# Binder replacements against an archaeal YggU family protein

The target is a putative ACR of the YggU family, from Archaea.

Target sequence: MEAIMNALIRTGKKKFGLSFDSENELLIIEITENPEKGKANKEIIKELKKFFKSEIELVSGLKSKKKRIKISLPKQEVLNLLNNTN

Starting minibinder: ENYYIRKAKKALNRAKKKFEKFKRLFEKYAKNLEEFSKMIEIFKEILKEYEEEIKEAAKLDEEDRKETLEQVGKMIETLMRIIDKNIEEIEKLQ

Modelled complex:
Amino acid sequence: MEAIMNALIRTGKKKFGLSFDSENELLIIEITENPEKGKANKEIIKELKKFFKSEIELVSGLKSKKKRIKISLPKQEVLNLLNNTN
Amino acid sequence: ENYYIRKAKKALNRAKKKFEKFKRLFEKYAKNLEEFSKMIEIFKEILKEYEEEIKEAAKLDEEDRKETLEQVGKMIETLMRIIDKNIEEIEKLQ
């Protein structure tokens, strides 16, 4: 089954960043865009597609920094990719 | 070793193997049910969030309201596909 991941978005950074809080099973996503008019969501989807090489869809949190994101990979594969970012 | 003792031990070993197979299958089934229970809570939270987003979108001007509700609609369609896959998985357990 495809993964639904909780994410916390931090805006206004110098570059895109992705890390994982394993204790809370929470993606920490740092983006360069400000949170206006969907620019942040477009950046998130674009960058996550590059990282996971998979389809990425927003499931909840359209205007919130707390989002739920569908990744079209099994959850275990998502976790494996996050652990292999070294 | 006595023939009847050896025969009983062999039968016991066969029974132990059958028990272990049953135990493994039951534990797998129980784990599946636990995962579905977690998904139910997630779906409930997301559906409640959609209700709130629709209420908040109703307060926007017409152009922003249309754009926002179109994106909410896309999120709802995504969730429906996820729910359909979970229904398929439950049906496989029958």

All structures and binding outcomes here are predicted by computation; none is measured.

## Mutant 1

The starting binder receives Ile40→Leu + Lys48→Glu + Thr68→Asp + Glu91→Lys. Only Thr68, in helix 3, has a steady contact, with target Lys63. The mutant ranks better and becomes the parent, the design that subsequent replacements are made on and compared with. Asp68 forms a salt bridge with target Lys63 and touches target Leu62. Charge pairing may help, though the other replacements could contribute.

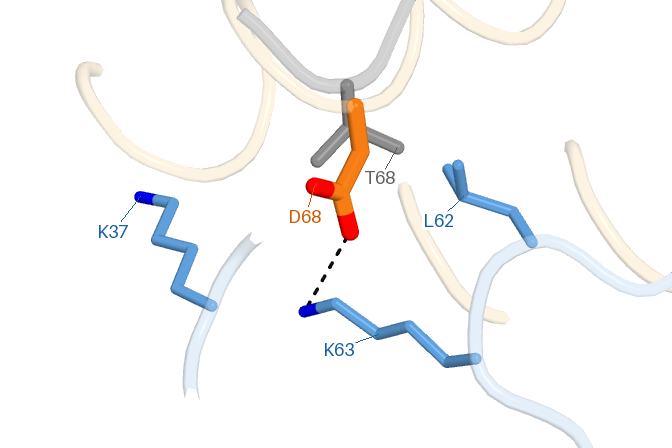
Thr68→Asp, with the old side chain gray, the new one orange and target Lys37, Leu62 and Lys63 blue. In every panel, a dashed line is a polar contact in that particular model; some don't hold up in repeat predictions, and the text doesn't count them.

## Mutant 2

Next comes Met39→Gln + Ile46→Val + Val72→Leu + Asn86→Ser. On the target, Met39 grazes Ile4, Ile46 rests against Val59 and Arg68, Val72 brushes Leu62, and Asn86 meets Met1. The modelled interaction is essentially unchanged, so the parent stays. Val46 still covers target Val59, perhaps enough to stand in for isoleucine. Binder Glu49 loses its bonds to target Ser60 and Arg68 at no evident net cost.

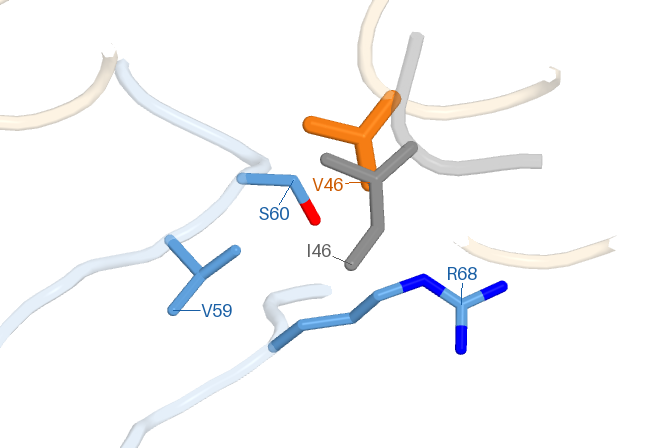
Ile46→Val beside target Val59, Ser60 and Arg68.

## Mutant 3

This mutant carries Glu45→Asp + Glu49→Pro + Asp64→Ser + Glu89→Met. In the parent, Glu45 and Glu49 of helix 2 pair with target Arg68, and Glu49 hydrogen-bonds to target Ser60. Asp64 pairs with target Lys37, while Glu89 touches target Met1. It ranks far worse and is dropped, with no reliable binding arrangement. Proline is a likely culprit, since it removes an acid and interrupts the helix's backbone hydrogen bonding.

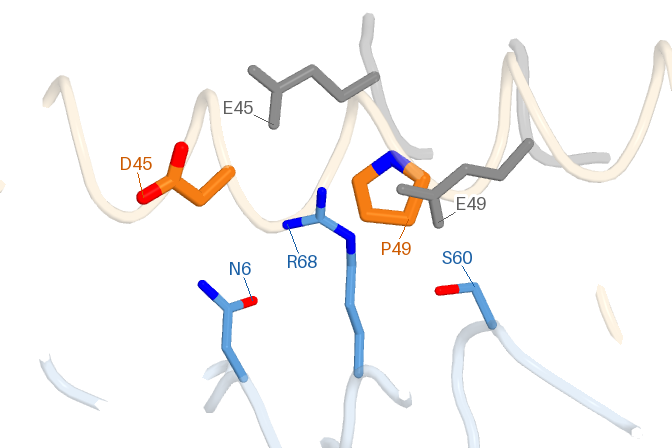
Glu49→Pro and Glu45→Asp laid onto the parent's pose, near target Asn6, Ser60 and Arg68.

## Mutant 4

In Glu49→Lys + Gln71→Asn + Thr78→Ser + Arg81→Lys, the same helix 2 acid changes alongside helix 3 residues. Gln71 lies against target Leu62, and Thr78 and Arg81 bond to target Glu57. The set is predicted to diminish binding sharply and is discarded. No dependable pose emerges, but Lys49 would plausibly repel target Arg68.

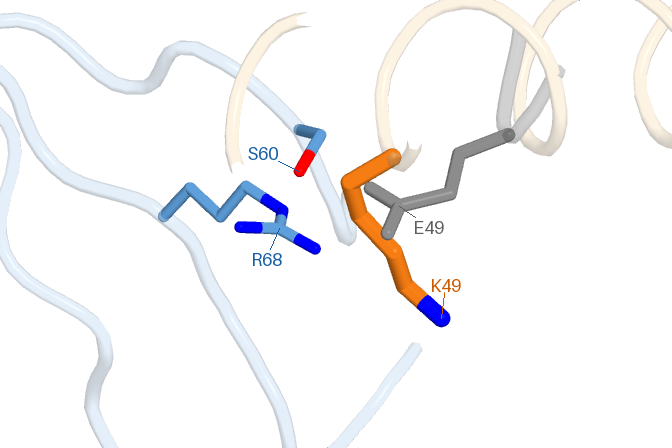
Glu49→Lys laid onto the parent's pose, near target Ser60 and Arg68.

## Mutant 5

Tyr50→Asn + Val72→Ile alters a helix 2 hydrogen bond to the backbone of target Val59 and a faint helix 3 contact with target Leu62. The modelled interaction gets stronger, making this the new parent. Asn50 preserves the hydrogen bond, and Ile72 settles against target Leu62. Binder Ile46 also reaches target Ile4. Closer hydrophobic packing may explain the gain.

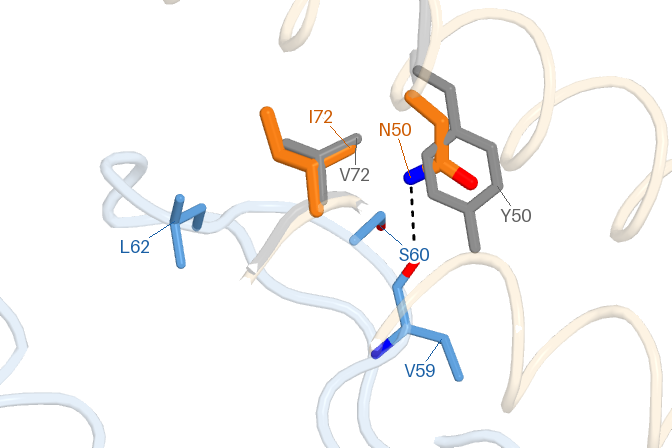
Tyr50→Asn and Val72→Ile with target Val59, Ser60 and Leu62.

## Mutant 6

Glu34→Pro replaces a helix 2 residue with no lasting target contact. The mutant ranks far better and takes over as parent. Pro34 makes no contact either, so the interface does not explain the result. The position appears to lie near the start of the helix, where proline can steady the backbone.

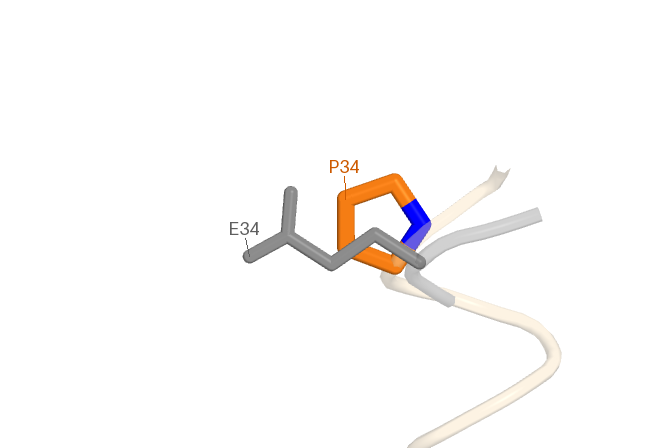
Glu34→Pro, with no target residue close enough to draw.

## Mutant 7

Ile46→Glu changes the helix 2 side chain nestled among target Ile4, Val59 and Arg68. The modelled interaction gets much weaker, and isoleucine stays. Glu46 bonds to target Ser60 and Arg68 but loses Ile4, while binder Glu49 gives up its salt bridge. The new acid probably competes with its neighbor and pays for sitting on a hydrophobic patch.

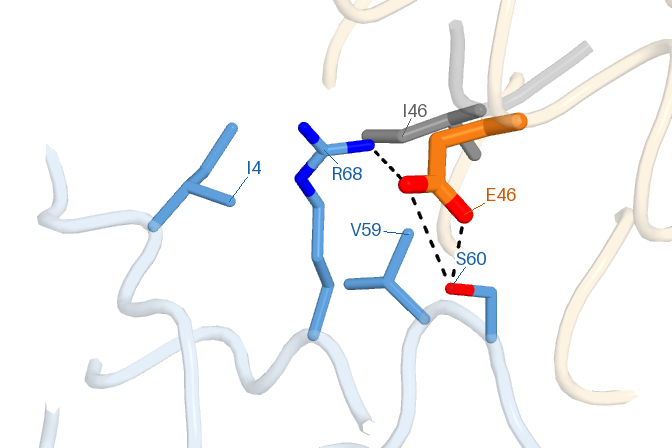
Ile46→Glu among target Ile4, Val59, Ser60 and Arg68.

## Mutant 8

Asn50→Tyr restores the original residue at the hydrogen bond to target Val59. The ranking holds level, and Asn50 is retained. Tyrosine makes the same bond and also touches target Ser60. Either side chain seems to serve, hinting that Ile72 mattered more in mutant 5.

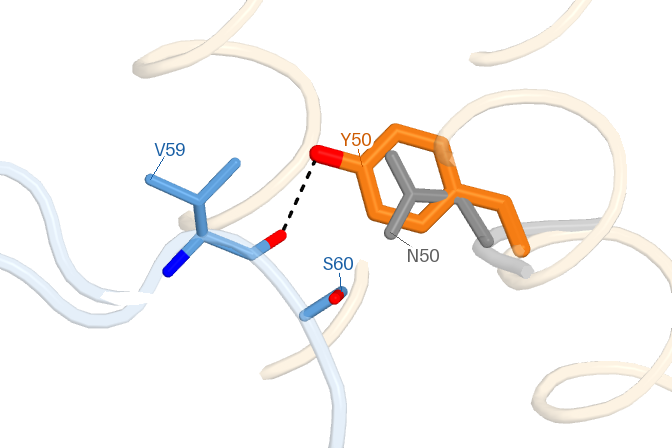
Asn50→Tyr beside target Val59 and Ser60.

## Mutant 9

Glu45→Asp shortens an acid paired with target Arg68. Predicted binding hardly moves, and the parent stands. Aspartate keeps the salt bridge, so this replacement alone is unlikely to explain mutant 3.

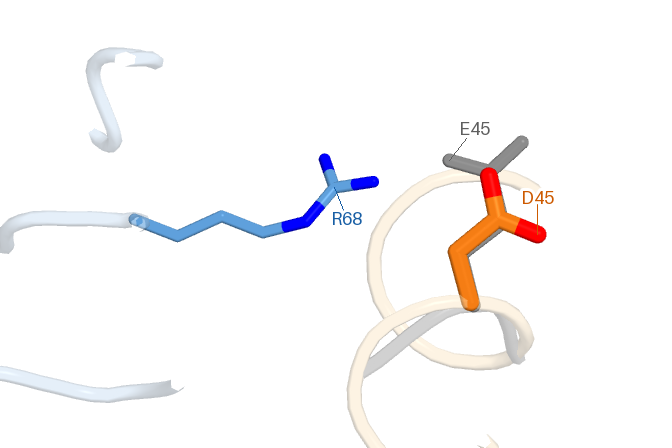
Glu45→Asp facing target Arg68.

## Mutant 10

Met39→Gln affects a helix 2 residue that only skims target Ile4. The mutant ranks about the same and is not adopted. Gln39 has no steady contact, suggesting that the original one contributes little.

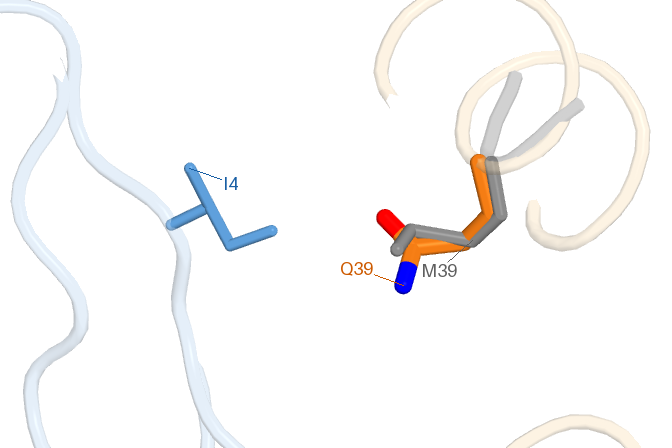
Met39→Gln near target Ile4.

## Mutant 11

The replacements are Ile46→Arg + Glu49→Pro + Asn50→Ile + Leu60→Pro. The helix 2 residues engage target Ile4, Val59, Ser60 and Arg68, and binder Leu60, in a loop, grazes target Lys63. Together they are predicted to diminish binding severely and are rejected. The model finds no convincing placement. A positive charge beside target Arg68 and a mid-helix proline are both plausible causes.

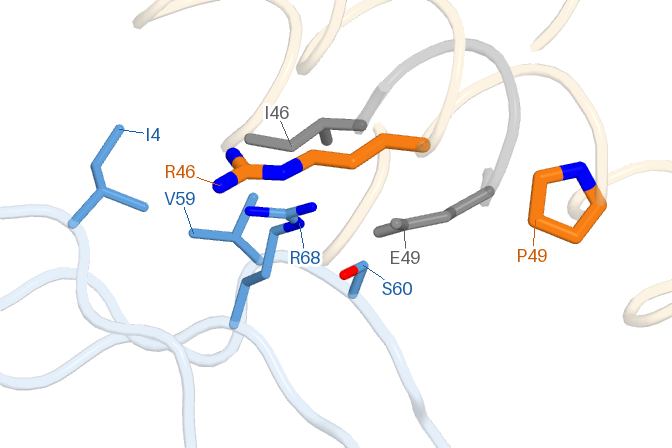
Ile46→Arg and Glu49→Pro with target Ile4, Val59, Ser60 and Arg68.

## Mutant 12

Glu45→Met + Asp68→Ser removes salt bridges to target Arg68 and to target Lys37 and Lys63, respectively. The modelled interaction stays much as it was, as does the parent. Met45 leans on target Arg68, and Ser68 hydrogen-bonds to target Lys63. These substitute contacts may suffice, so neither charge looks essential.

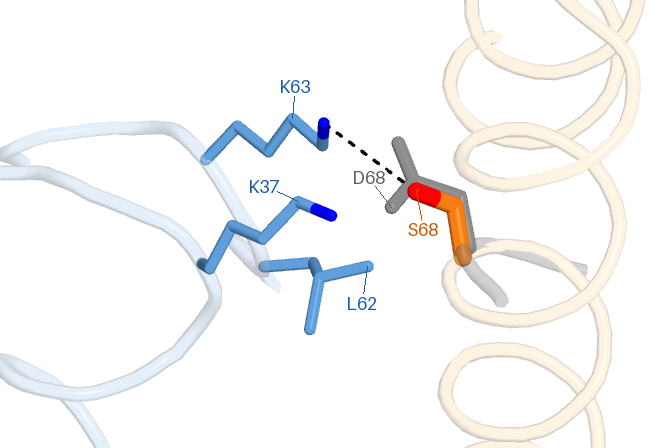
Asp68→Ser near target Lys37, Leu62 and Lys63.

## Mutant 13

Pro34→Glu + Asn50→Tyr + Asp68→Thr + Ile72→Val returns these positions to their starting residues. Pro34 is off the interface, Asn50 bonds to target Val59, Asp68 pairs with the target lysines, and Ile72 now only brushes target Leu62. The mutant ranks far worse and is set aside. Thr68 touches target Lys63 without a salt bridge, and binder Ile46 loses target Ile4. Given mutant 6, removing Pro34 probably accounts for much of the decline.

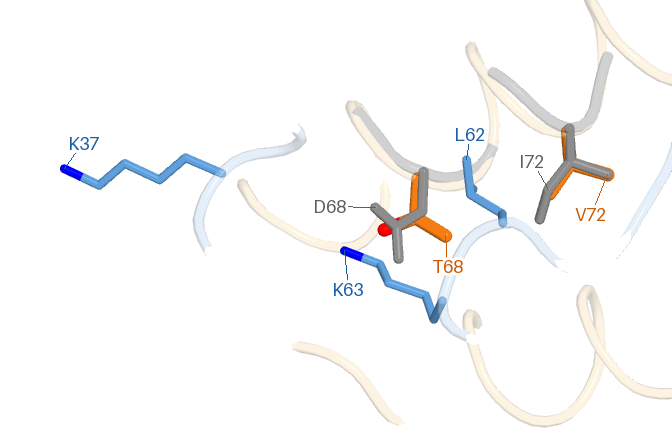
Asp68→Thr and Ile72→Val with target Lys37, Leu62 and Lys63.

## Mutant 14

Here the binder takes Phe43→Tyr + Glu49→Val + Glu53→Leu + Lys85→Asn. On the target, Phe43 skims Ile4, Glu49 holds Ser60 and Arg68, Glu53 bonds to the Gly61 and Leu62 backbone, and Lys85 pairs with Glu2. The modelled interaction gets far weaker, so the parent remains. Val49 loses contact, the other new residues only graze the target, and binder Asn50 loses its hydrogen bond. The combined loss of polar bonds is the likely cause.

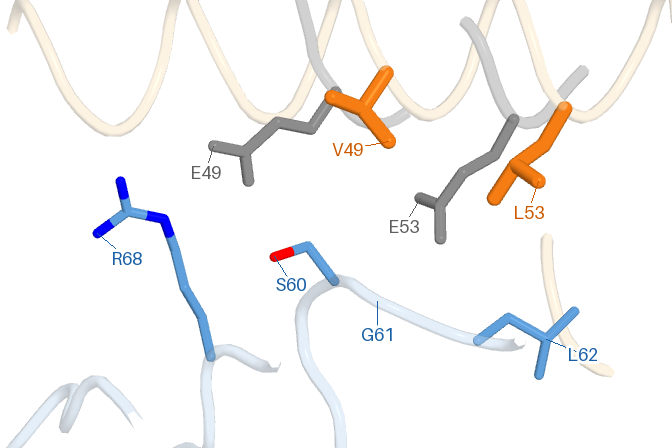
Glu53→Leu and Glu49→Val beside target Ser60, Gly61, Leu62 and Arg68.

## Mutant 15

Asn50→Leu + Thr78→Met replaces residues that hydrogen-bond to target Val59 and Glu57, respectively. This pair ranks worse and is not kept. Leu50 touches target Ser60, and Met78 lies against target Glu57 and Lys70, but the hydrogen bonds disappear, as does binder Arg81's salt bridge. Nonpolar contact seems a poor substitute at one or both sites.

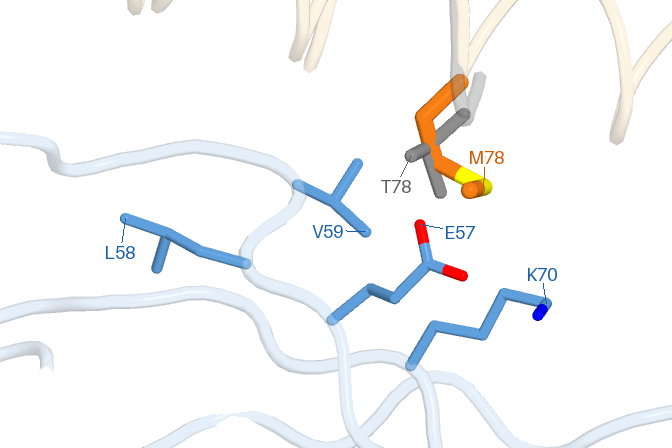
Thr78→Met with target Glu57, Leu58, Val59 and Lys70.

## Mutant 16

Asp68→Tyr + Met75→Val changes helix 3, where Asp68 pairs with target Lys37 and Lys63, and Met75 spans target Leu58, Val59, Ser60 and Leu62. The pair is predicted to diminish binding and is dropped. Tyr68 touches target Leu62 and Lys63 without salt bridges, and Val75 falls short of target Ser60. Since mutant 12 tolerates an uncharged position 68, the shortened residue 75 is a reasonable suspect.

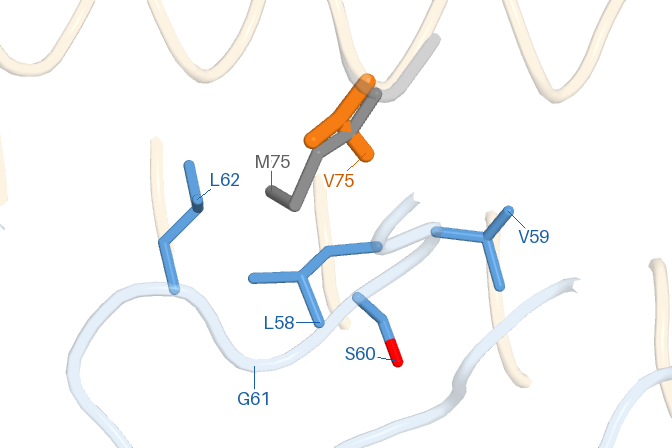
Met75→Val over the target stretch from Leu58 to Leu62.

## Mutant 17

Phe43→Leu trims a helix 2 residue in faint contact with target Ile4. The ranking is effectively the same, leaving the parent in place. Leu43 is equally peripheral, and binder Met39 now meets target Ile4. The aromatic ring appears dispensable.

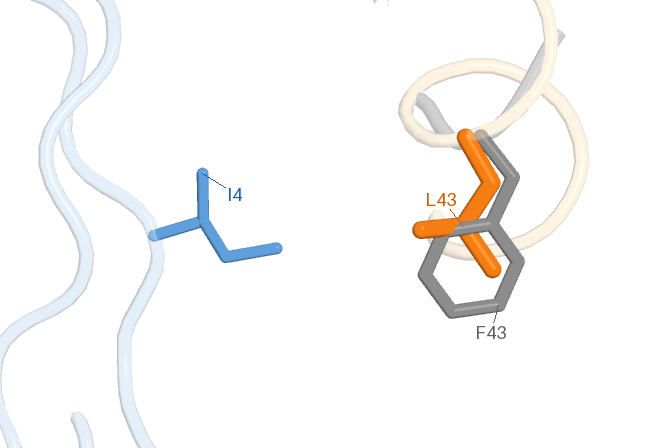
Phe43→Leu near target Ile4.

## Mutant 18

With Ile42→Leu + Arg81→Val, the affected contacts are packing against target Ile4 and a salt bridge to target Glu57. Predicted binding neither rises nor falls appreciably, and the parent is kept. Leu42 touches target Ile4 and Arg68, while Val81 makes no steady contact. The salt bridge may be expendable, or the added packing may offset its loss.

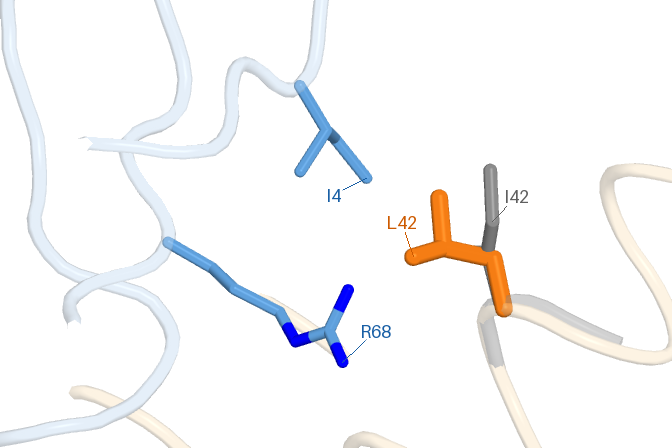
Ile42→Leu beside target Ile4 and Arg68.

## Mutant 19

Met75→Val + Glu89→Met alters the methionine spanning target Leu58, Val59, Ser60 and Leu62, and the glutamate touching target Met1. The modelled interaction gets weaker, and the mutant is discarded. Met89 keeps its contact, but Val75 loses target Ser60 and Leu62. The shared decline with mutant 16 points to valine being too short, although it is never tested alone.

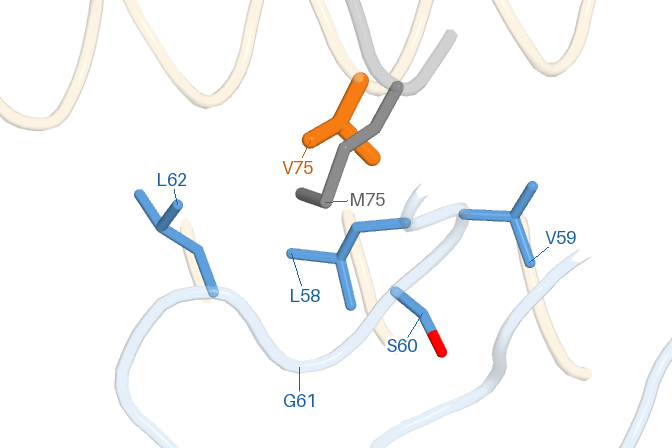
Met75→Val against target Leu58, Val59, Ser60, Gly61 and Leu62.

## What the predictions favor

The best design is mutant 6, which ranks far better than the start and has a confidently predicted interface. It carries Glu34→Pro + Ile40→Leu + Lys48→Glu + Tyr50→Asn + Thr68→Asp + Val72→Ile + Glu91→Lys.

Final sequence: ENYYIRKAKKALNRAKKKFEKFKRLFEKYAKNLPEFSKMLEIFKEILEENEEEIKEAAKLDEEDRKEDLEQIGKMIETLMRIIDKNIEEIKKLQ

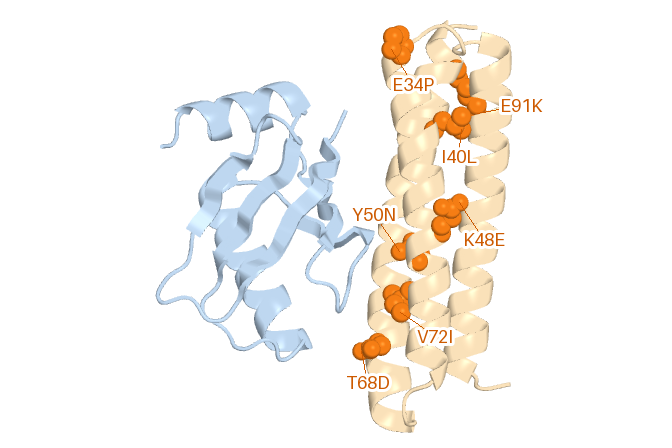
The final complex, with the target pale blue, the binder pale orange and side chains that differ from the start as orange spheres.

The predictions favor a hydrophobic center on binder helices 2 and 3. Ile42, Ile46, Leu79 and Ile82 cover target Ile4 and Val59, while the long Met75 extends to target Leu62. Position 46 does best uncharged and nonpolar, and position 75 probably needs its reach.

Around that center, they favor polar partners: binder Glu49 for target Ser60 and Arg68, Asn or Tyr at 50 and Glu53 for the target backbone, and Thr78 for target Glu57. Every mutant replacing Glu49 ranks far worse, though always with other replacements present. The binder's charges at 45, 68 and 81 look more negotiable, as do the peripheral side chains at 39 and 43.

Away from the interface, binder Pro34 gives the largest predicted boost to binding. The choices to avoid appear to be proline in the middle of helix 2, added positive charge facing target Arg68, an acid at 46, a short side chain at 75, and wholesale exchange of hydrogen-bonding residues for nonpolar ones.